The target is a TonB C-terminal domain-containing protein from Phyllobacteriaceae.

Target sequence: MKRLLLGLAFLTAAMLPAHAAETDAEFAQRLHQHLMTVRADERVIAVARDASPSNVTVEFRLDPEGKVGKPKIVHSILSQDAQKAILAALGDLPPILLNGYVAEATYQLPLRLEYTEPVPPAAPAQ

Starting binder: NNEEIYEEFLEFVADRDYFFKIIKKGKITYLIVYDEDGKPYKFRFEGPGKEAIYELYRKAYEKLKAEQ

Predicted structure:
Amino acid sequence: MKRLLLGLAFLTAAMLPAHAAETDAEFAQRLHQHLMTVRADERVIAVARDASPSNVTVEFRLDPEGKVGKPKIVHSILSQDAQKAILAALGDLPPILLNGYVAEATYQLPLRLEYTEPVPPAAPAQ
Amino acid sequence: NNEEIYEEFLEFVADRDYFFKIIKKGKITYLIVYDEDGKPYKFRFEGPGKEAIYELYRKAYEKLKAEQ
């Protein structure tokens, strides 16, 4: 019966690594969803209204707290004021939980700016 | 030419809500492109200089376009 204690210790050790580290793909998806909330920022909506459709590419790194750090525009035809609005919106995003994930990476976010006028309710037939 | 490749790549990924990262480790440059579901497509190039990143953009564009 002493062998049963060794088996139990092995099982408990195997269960301890279930402490969830995100995979690179899981973190990337969560980061992408987080960044895409910038499209709801009123400043970004205003840019999209004036310049729809257009694409802008933003380069950034994450700081150790998970904040978007020193974002810059690396490709755009937008005005300087529009670029500043997009950078401000990205810079105002809350930190993302890193959960021990730290990448030595420079990210680029190609952001599609589209604006569609709200469709008014259809008039009643006749 | 390199700017045209870069612009085509950027338009392709922006239209699909992809994003990407660039990692440099010594003489190797990695480009990792994430699709809408977070699936990674990894590209690497061993070589010096800024031309490495444009080769990676070309490889990524051709591969991802073919996967549609």

All structures and binding outcomes here are computed, not measured.

## Mutant 1: D15E/F19W

Binder Asp15, in helix 1, forms a salt bridge with target Arg112. Binder Phe19, in strand 1, rests against target Ala28, Leu31, His32, Tyr107 and Leu109.

Note on D15E/F19W: predicted binding goes up, and this becomes the running best. Trp19 keeps those neighbors and also reaches target Leu35. Glu15 only grazes Arg112, and binder Asp17 loses a backbone hydrogen bond to target His32. The larger indole plausibly fills this mostly hydrophobic patch better, though neither substitution is tested alone.

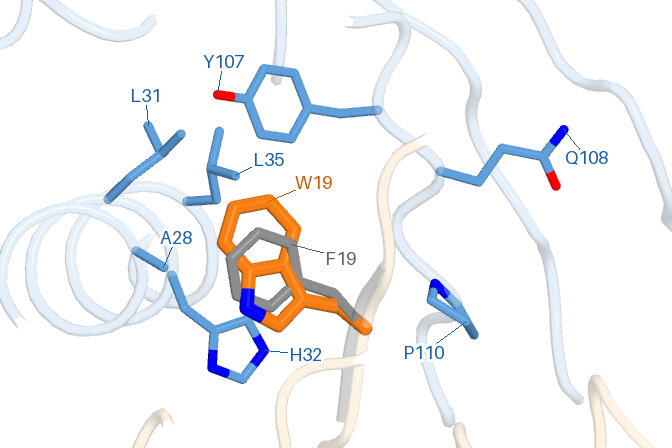
F19W, old side chain gray and new orange, with target Ala28, Leu31, His32, Leu35 and Tyr107 among the residues in blue. Here and below, any dashes link polar atoms that lie close in one sampled model; only those that persist from model to model count as bonds in the text.

## Mutant 2: E11D

Binder Glu11, in helix 1, lightly brushes target Asn55.

E11D appears to have essentially no effect on predicted binding and is not kept. Asp11 hydrogen-bonds to Asn55, but an exposed bond may gain little over bonding to water.

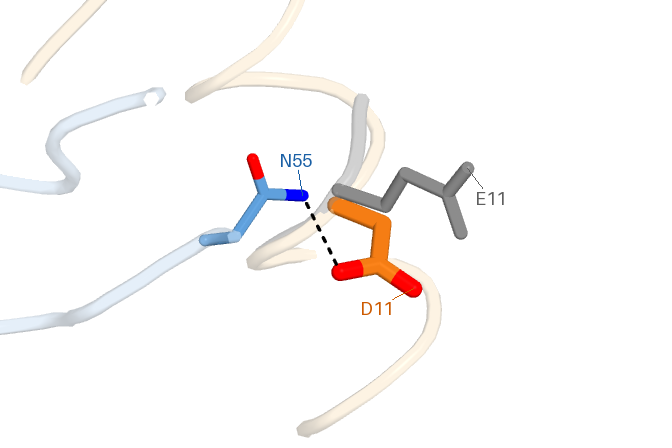
E11D beside target Asn55.

## Mutant 3: L10Q/W19V

Binder Leu10, in helix 1, lies against target Thr57 and His75, while Trp19 covers the patch around target Leu31.

L10Q/W19V vs. the running best (predicted binding): a large advantage to the running best. The mutant cannot be placed reliably on the target, so its contacts are unknown. Making one hydrophobic side chain polar and shrinking another probably removes important anchoring, but their shares cannot be separated.

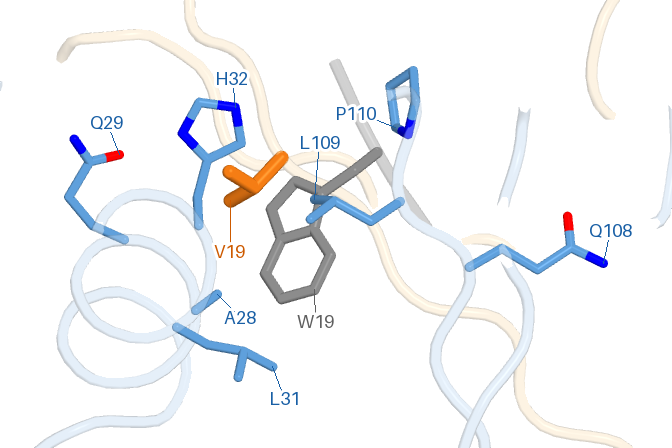
W19V with target Ala28, Leu31, His32, Leu109 and their neighbors.

## Mutant 4: E15M/Y57S

Binder Glu15 has marginal contact with target Arg112, as does binder Tyr57, in helix 2, with target Gln108.

For binding to the target, E15M/Y57S is predicted to be detrimental, and it is dropped. Met15 lies along Arg112, while Ser57 has no lasting contact. Removing a negative charge near arginine may cost something, as may losing a ring that could support the binder's fold.

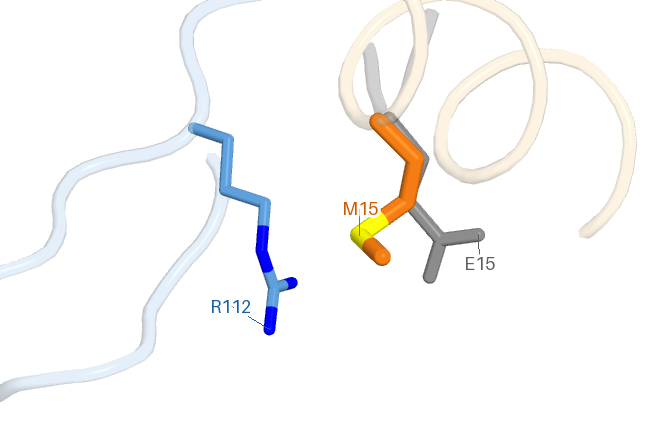
E15M beside target Arg112.

## Mutant 5: I22T/P40F

Binder Ile22, in strand 1, hydrogen-bonds backbone to backbone with target Thr106. Binder Pro40, in strand 3, just reaches target Ala25.

According to the structural model, I22T/P40F leaves binding about the same, so the running best stands. Thr22 retains the backbone bond, and Phe40 settles against Ala25. Thr22 also hydrogen-bonds to target Gln108, but binder Tyr6 stops doing so, possibly an even trade.

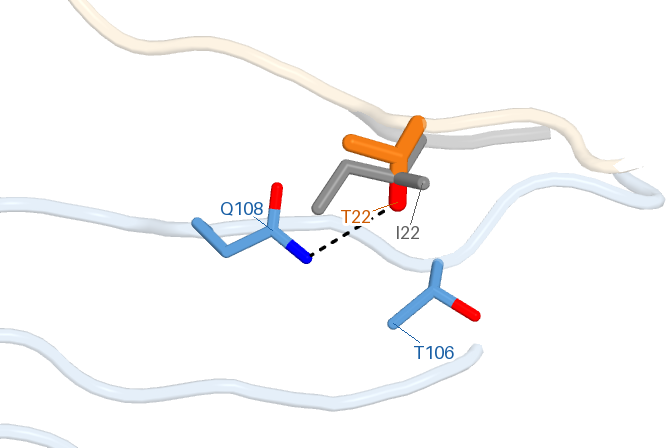
I22T with target Thr106 and Gln108.

## Mutant 6: F20I

Binder Phe20, in strand 1, pairs its backbone with target Gln108 and leans on that residue and target Pro110.

The F20I variant's predicted affinity rises far above the running best, which it replaces. Ile20 keeps both interactions with Gln108 but loses Pro110. Gln108 now touches binder Ile22 and hydrogen-bonds to binder Tyr57 instead of Tyr6. Beta-branched isoleucine suits a strand and may help the paired strands settle together.

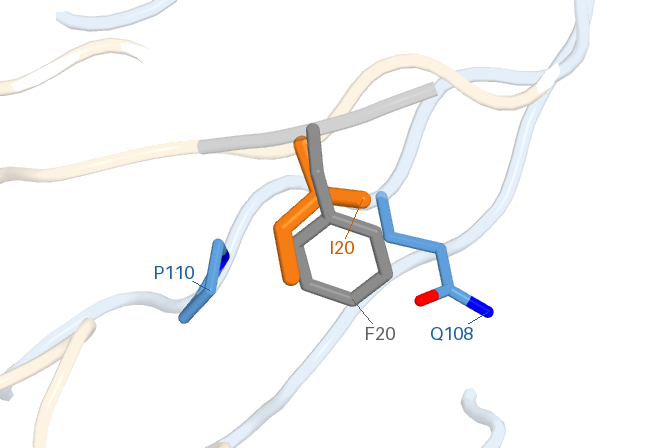
F20I with target Gln108 and Pro110.

## Mutant 7: A14L

Binder Ala14, in helix 1, nestles against target Asn55 and Pro110.

Note on A14L: computed binding goes down, so alanine stays. Leu14 additionally reaches target Leu111 and Arg112, but binder Asp17 loses its salt bridge to target Arg39. Despite the added contact, the bulk may wedge the helix out of position.

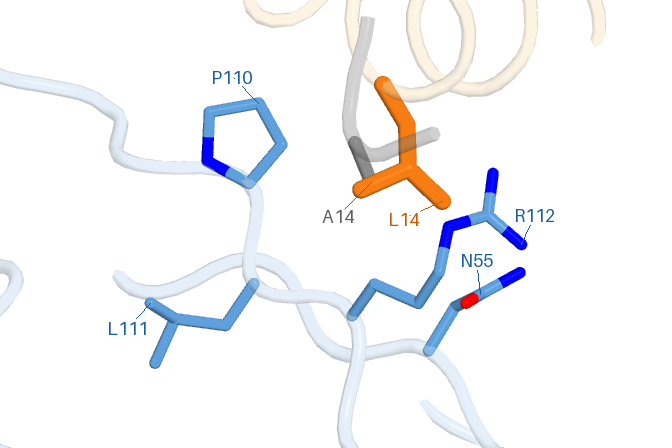
A14L among target Asn55, Pro110, Leu111 and Arg112.

## Mutant 8: L10I/I23L

Binder Leu10 contacts target Thr57 and His75, and binder Ile23, in strand 1, contacts target Ala105.

L10I/I23L appears to impair modelled binding and is discarded. Leu23 still meets Ala105, whereas Ile10 leaves both partners for target Pro110. Position 10 is the likelier cause, since isoleucine branches closer to the backbone and suits helices less well, but it is not isolated.

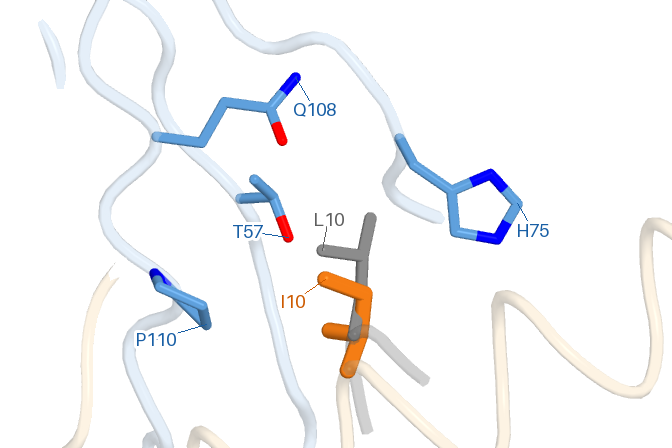
L10I with target Thr57, His75, Gln108 and Pro110.

## Mutant 9: E7F/V13A

In binder helix 1, Glu7 now only skims target His75, and Val13 touches target Pro110.

E7F/V13A vs. the running best (predicted binding): advantage to the variant, which is carried forward. Phe7 lies against His75, and Ala13 retains Pro110. Binder Tyr6 regains its hydrogen bond to target Gln108, and binder Glu11 now touches and hydrogen-bonds to target Asn55. Ring contact with histidine, a closer helix approach allowed by alanine, or both could be responsible.

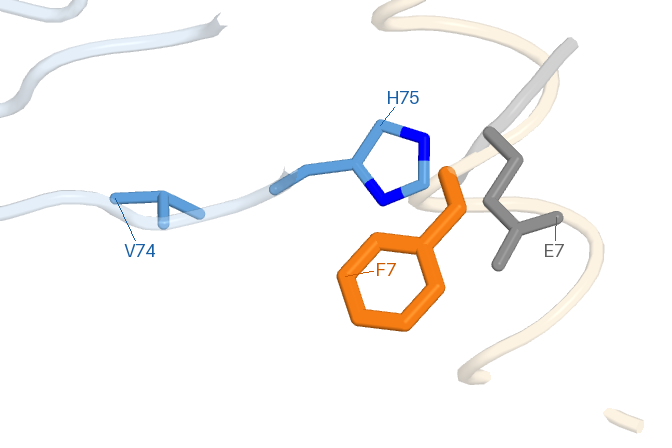
E7F beside target Val74 and His75.

## Mutant 10: E11N

Binder Glu11 now rests against target Asn55 and His75, hydrogen-bonding to both.

For binding to the target, E11N is predicted to be neutral, and it is not adopted. Asn11 keeps the hydrogen bonds without the packing, and binder Ile22 gains contact with target Thr106. The negative charge seems dispensable here.

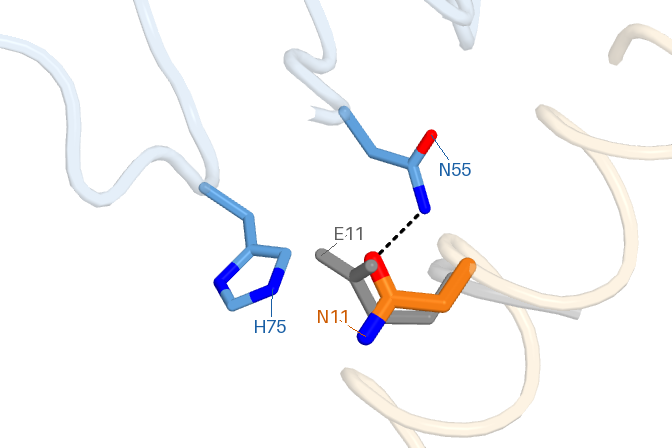
E11N with target Asn55 and His75.

## Mutant 11: E11N/E15V

Binder Glu11 bonds to target Asn55 and His75, while binder Glu15 now lies along target Arg112 in a salt bridge.

According to the structural model, E11N/E15V leaves binding essentially unaffected, and both glutamates stay. Asn11 bonds only to Asn55, and Val15 touches Arg112 without pairing charges. The salt bridge apparently adds little, perhaps because water competes for it.

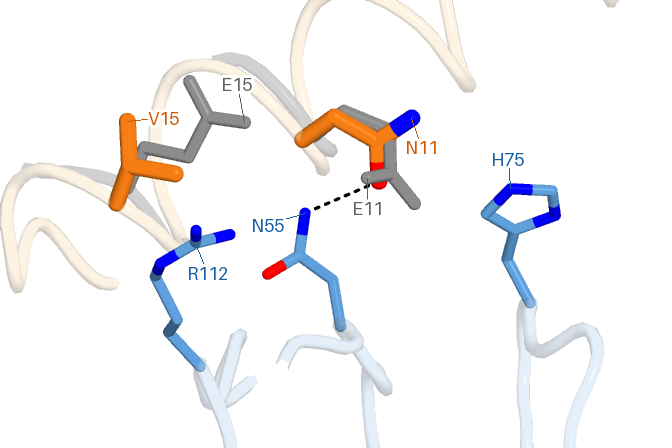
E11N/E15V with target Asn55, His75 and Arg112.

## Mutant 12: E15H/I20T

Binder Glu15 pairs with target Arg112. Binder Ile20 bonds to the backbone of target Gln108 and now contacts target Pro110 as well.

The E15H/I20T variant's predicted affinity stays about level with the running best, which is retained. His15 touches and hydrogen-bonds to Arg112, while Thr20 keeps only the backbone bond. Binder Glu11 loses target His75, and binder Ile22 loses Gln108. Threonine also favors strands, so preserved backbone pairing may be enough.

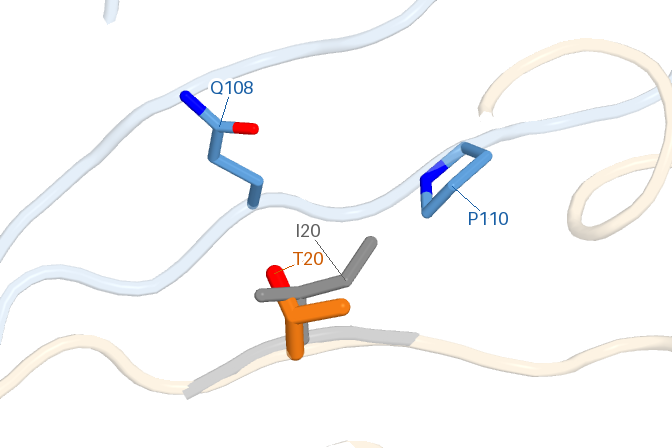
I20T with target Gln108 and Pro110.

## Mutant 13: I20W/I22Q

Binder Ile20 and Ile22 pair with the backbones of target Gln108 and Thr106, respectively. Both touch Gln108, and Ile20 also meets target Pro110.

Note on I20W/I22Q: predicted binding stays put, as does the running best. Both backbone bonds survive. Trp20 keeps the packing and adds a hydrogen bond to Gln108, which Gln22 no longer touches. Binder Glu11 and Ala13 lose target His75 and Pro110, respectively. Gains may offset losses, and tolerance of tryptophan suggests that size alone does not explain F20I.

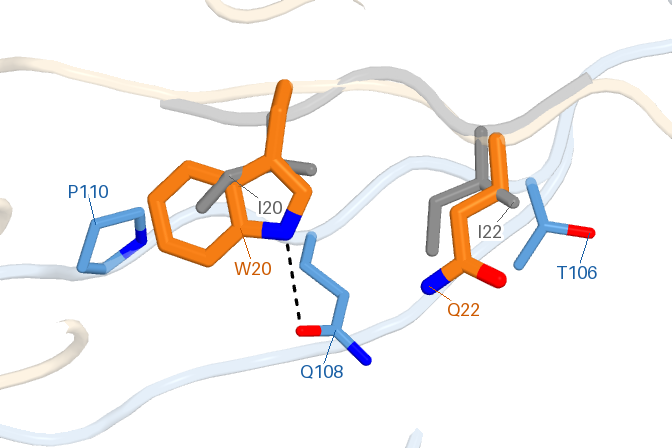
I20W/I22Q with target Thr106, Gln108 and Pro110.

## Mutant 14: E11H/A14V

Binder Glu11 engages target Asn55 and His75, and binder Ala14 sits against target Asn55 and Pro110.

E11H/A14V appears to impair predicted binding and is set aside. His11 hardly reaches Asn55, while Val14 adds target Leu111 and Arg112. Binder Ala13 and Glu15 lose their packing against Pro110 and Arg112, respectively. Crowding at position 14 would echo A14L, though the lost hydrogen bonds may contribute.

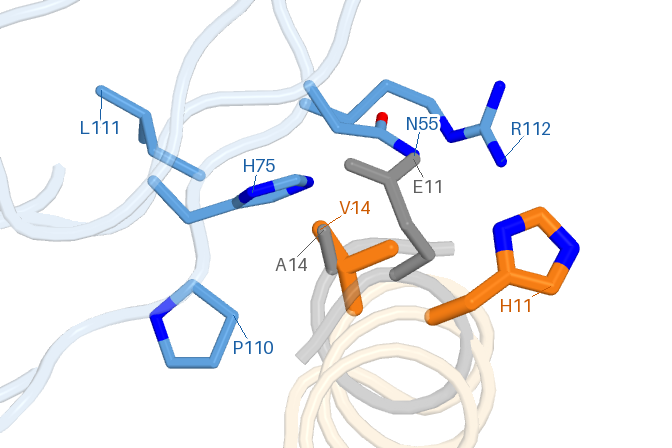
E11H/A14V with target Asn55, His75, Pro110, Leu111 and Arg112.

## Mutant 15: E15Q/I22L

Binder Glu15 salt-bridges target Arg112, and binder Ile22 pairs with target Thr106 while touching target Gln108.

E15Q/I22L vs. the running best (computed binding): a tie, so neither substitution is kept. Gln15 lies against Arg112 and hydrogen-bonds to it, Leu22 keeps only its backbone bond, and binder Asp37 gains a backbone hydrogen bond to target Gln29. Both substituted positions again look permissive.

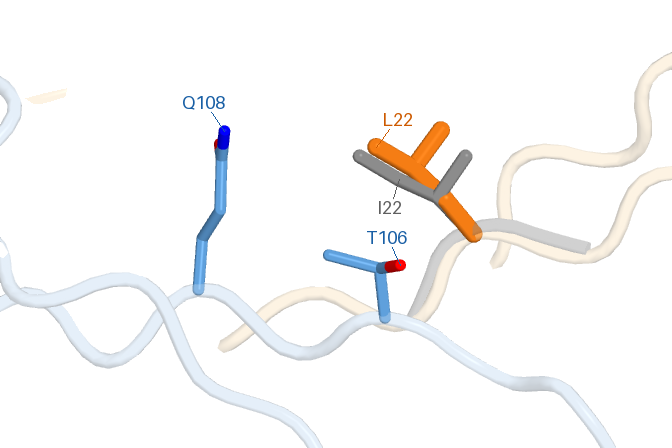
I22L with target Thr106 and Gln108.

## Mutant 16: A14M

The methyl group of binder Ala14 sits by target Asn55 and Pro110.

For binding to the target, A14M is predicted to be detrimental, and it is dropped. Met14 extends to target Leu111 and Arg112, while binder Glu11 loses target His75 and its packing against Asn55. Even a flexible side chain seems too large here.

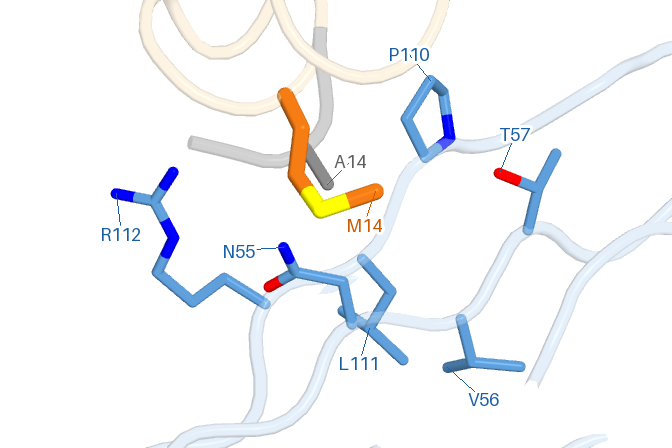
A14M among target Asn55, Thr57, Pro110, Leu111 and Arg112.

## Overall best and design lessons

The overall best is mutant 9, carrying E7F/V13A/D15E/F19W/F20I. It is predicted to bind far better than the start, with a confidently modelled interface.

Final binder: NNEEIYFEFLEFAAERDYWIKIIKKGKITYLIVYDEDGKPYKFRFEGPGKEAIYELYRKAYEKLKAEQ

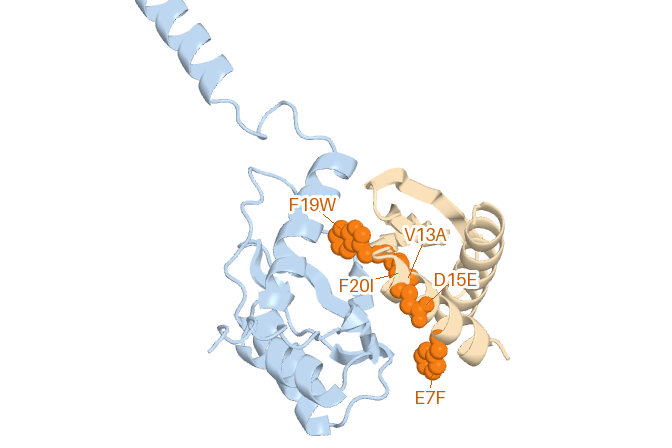
The final complex, with the target pale blue, the binder pale orange and the substituted side chains as orange spheres.

The predictions favor a binder strand that pairs with target Thr106 and Gln108 through positions 22 and 20. Isoleucine is much preferred to phenylalanine at 20, although threonine and tryptophan are tolerated in the combinations tried, and 22 accepts varied side chains. Binder position 19 appears to want a large aromatic for the patch around target Leu31, Leu35 and Leu109.

On binder helix 1, they favor Leu10 against target Thr57 and His75, Phe7 together with Ala13, and a small Ala14 against target Asn55 and Pro110. Binder positions 11 and 15 need not be charged. The clearest thing to avoid is bulk at 14, where every larger residue tried adds contacts yet accompanies weaker predicted binding. Replacing binder Leu10, shrinking Trp19 and removing Tyr57 also look risky, though that evidence comes only from paired substitutions.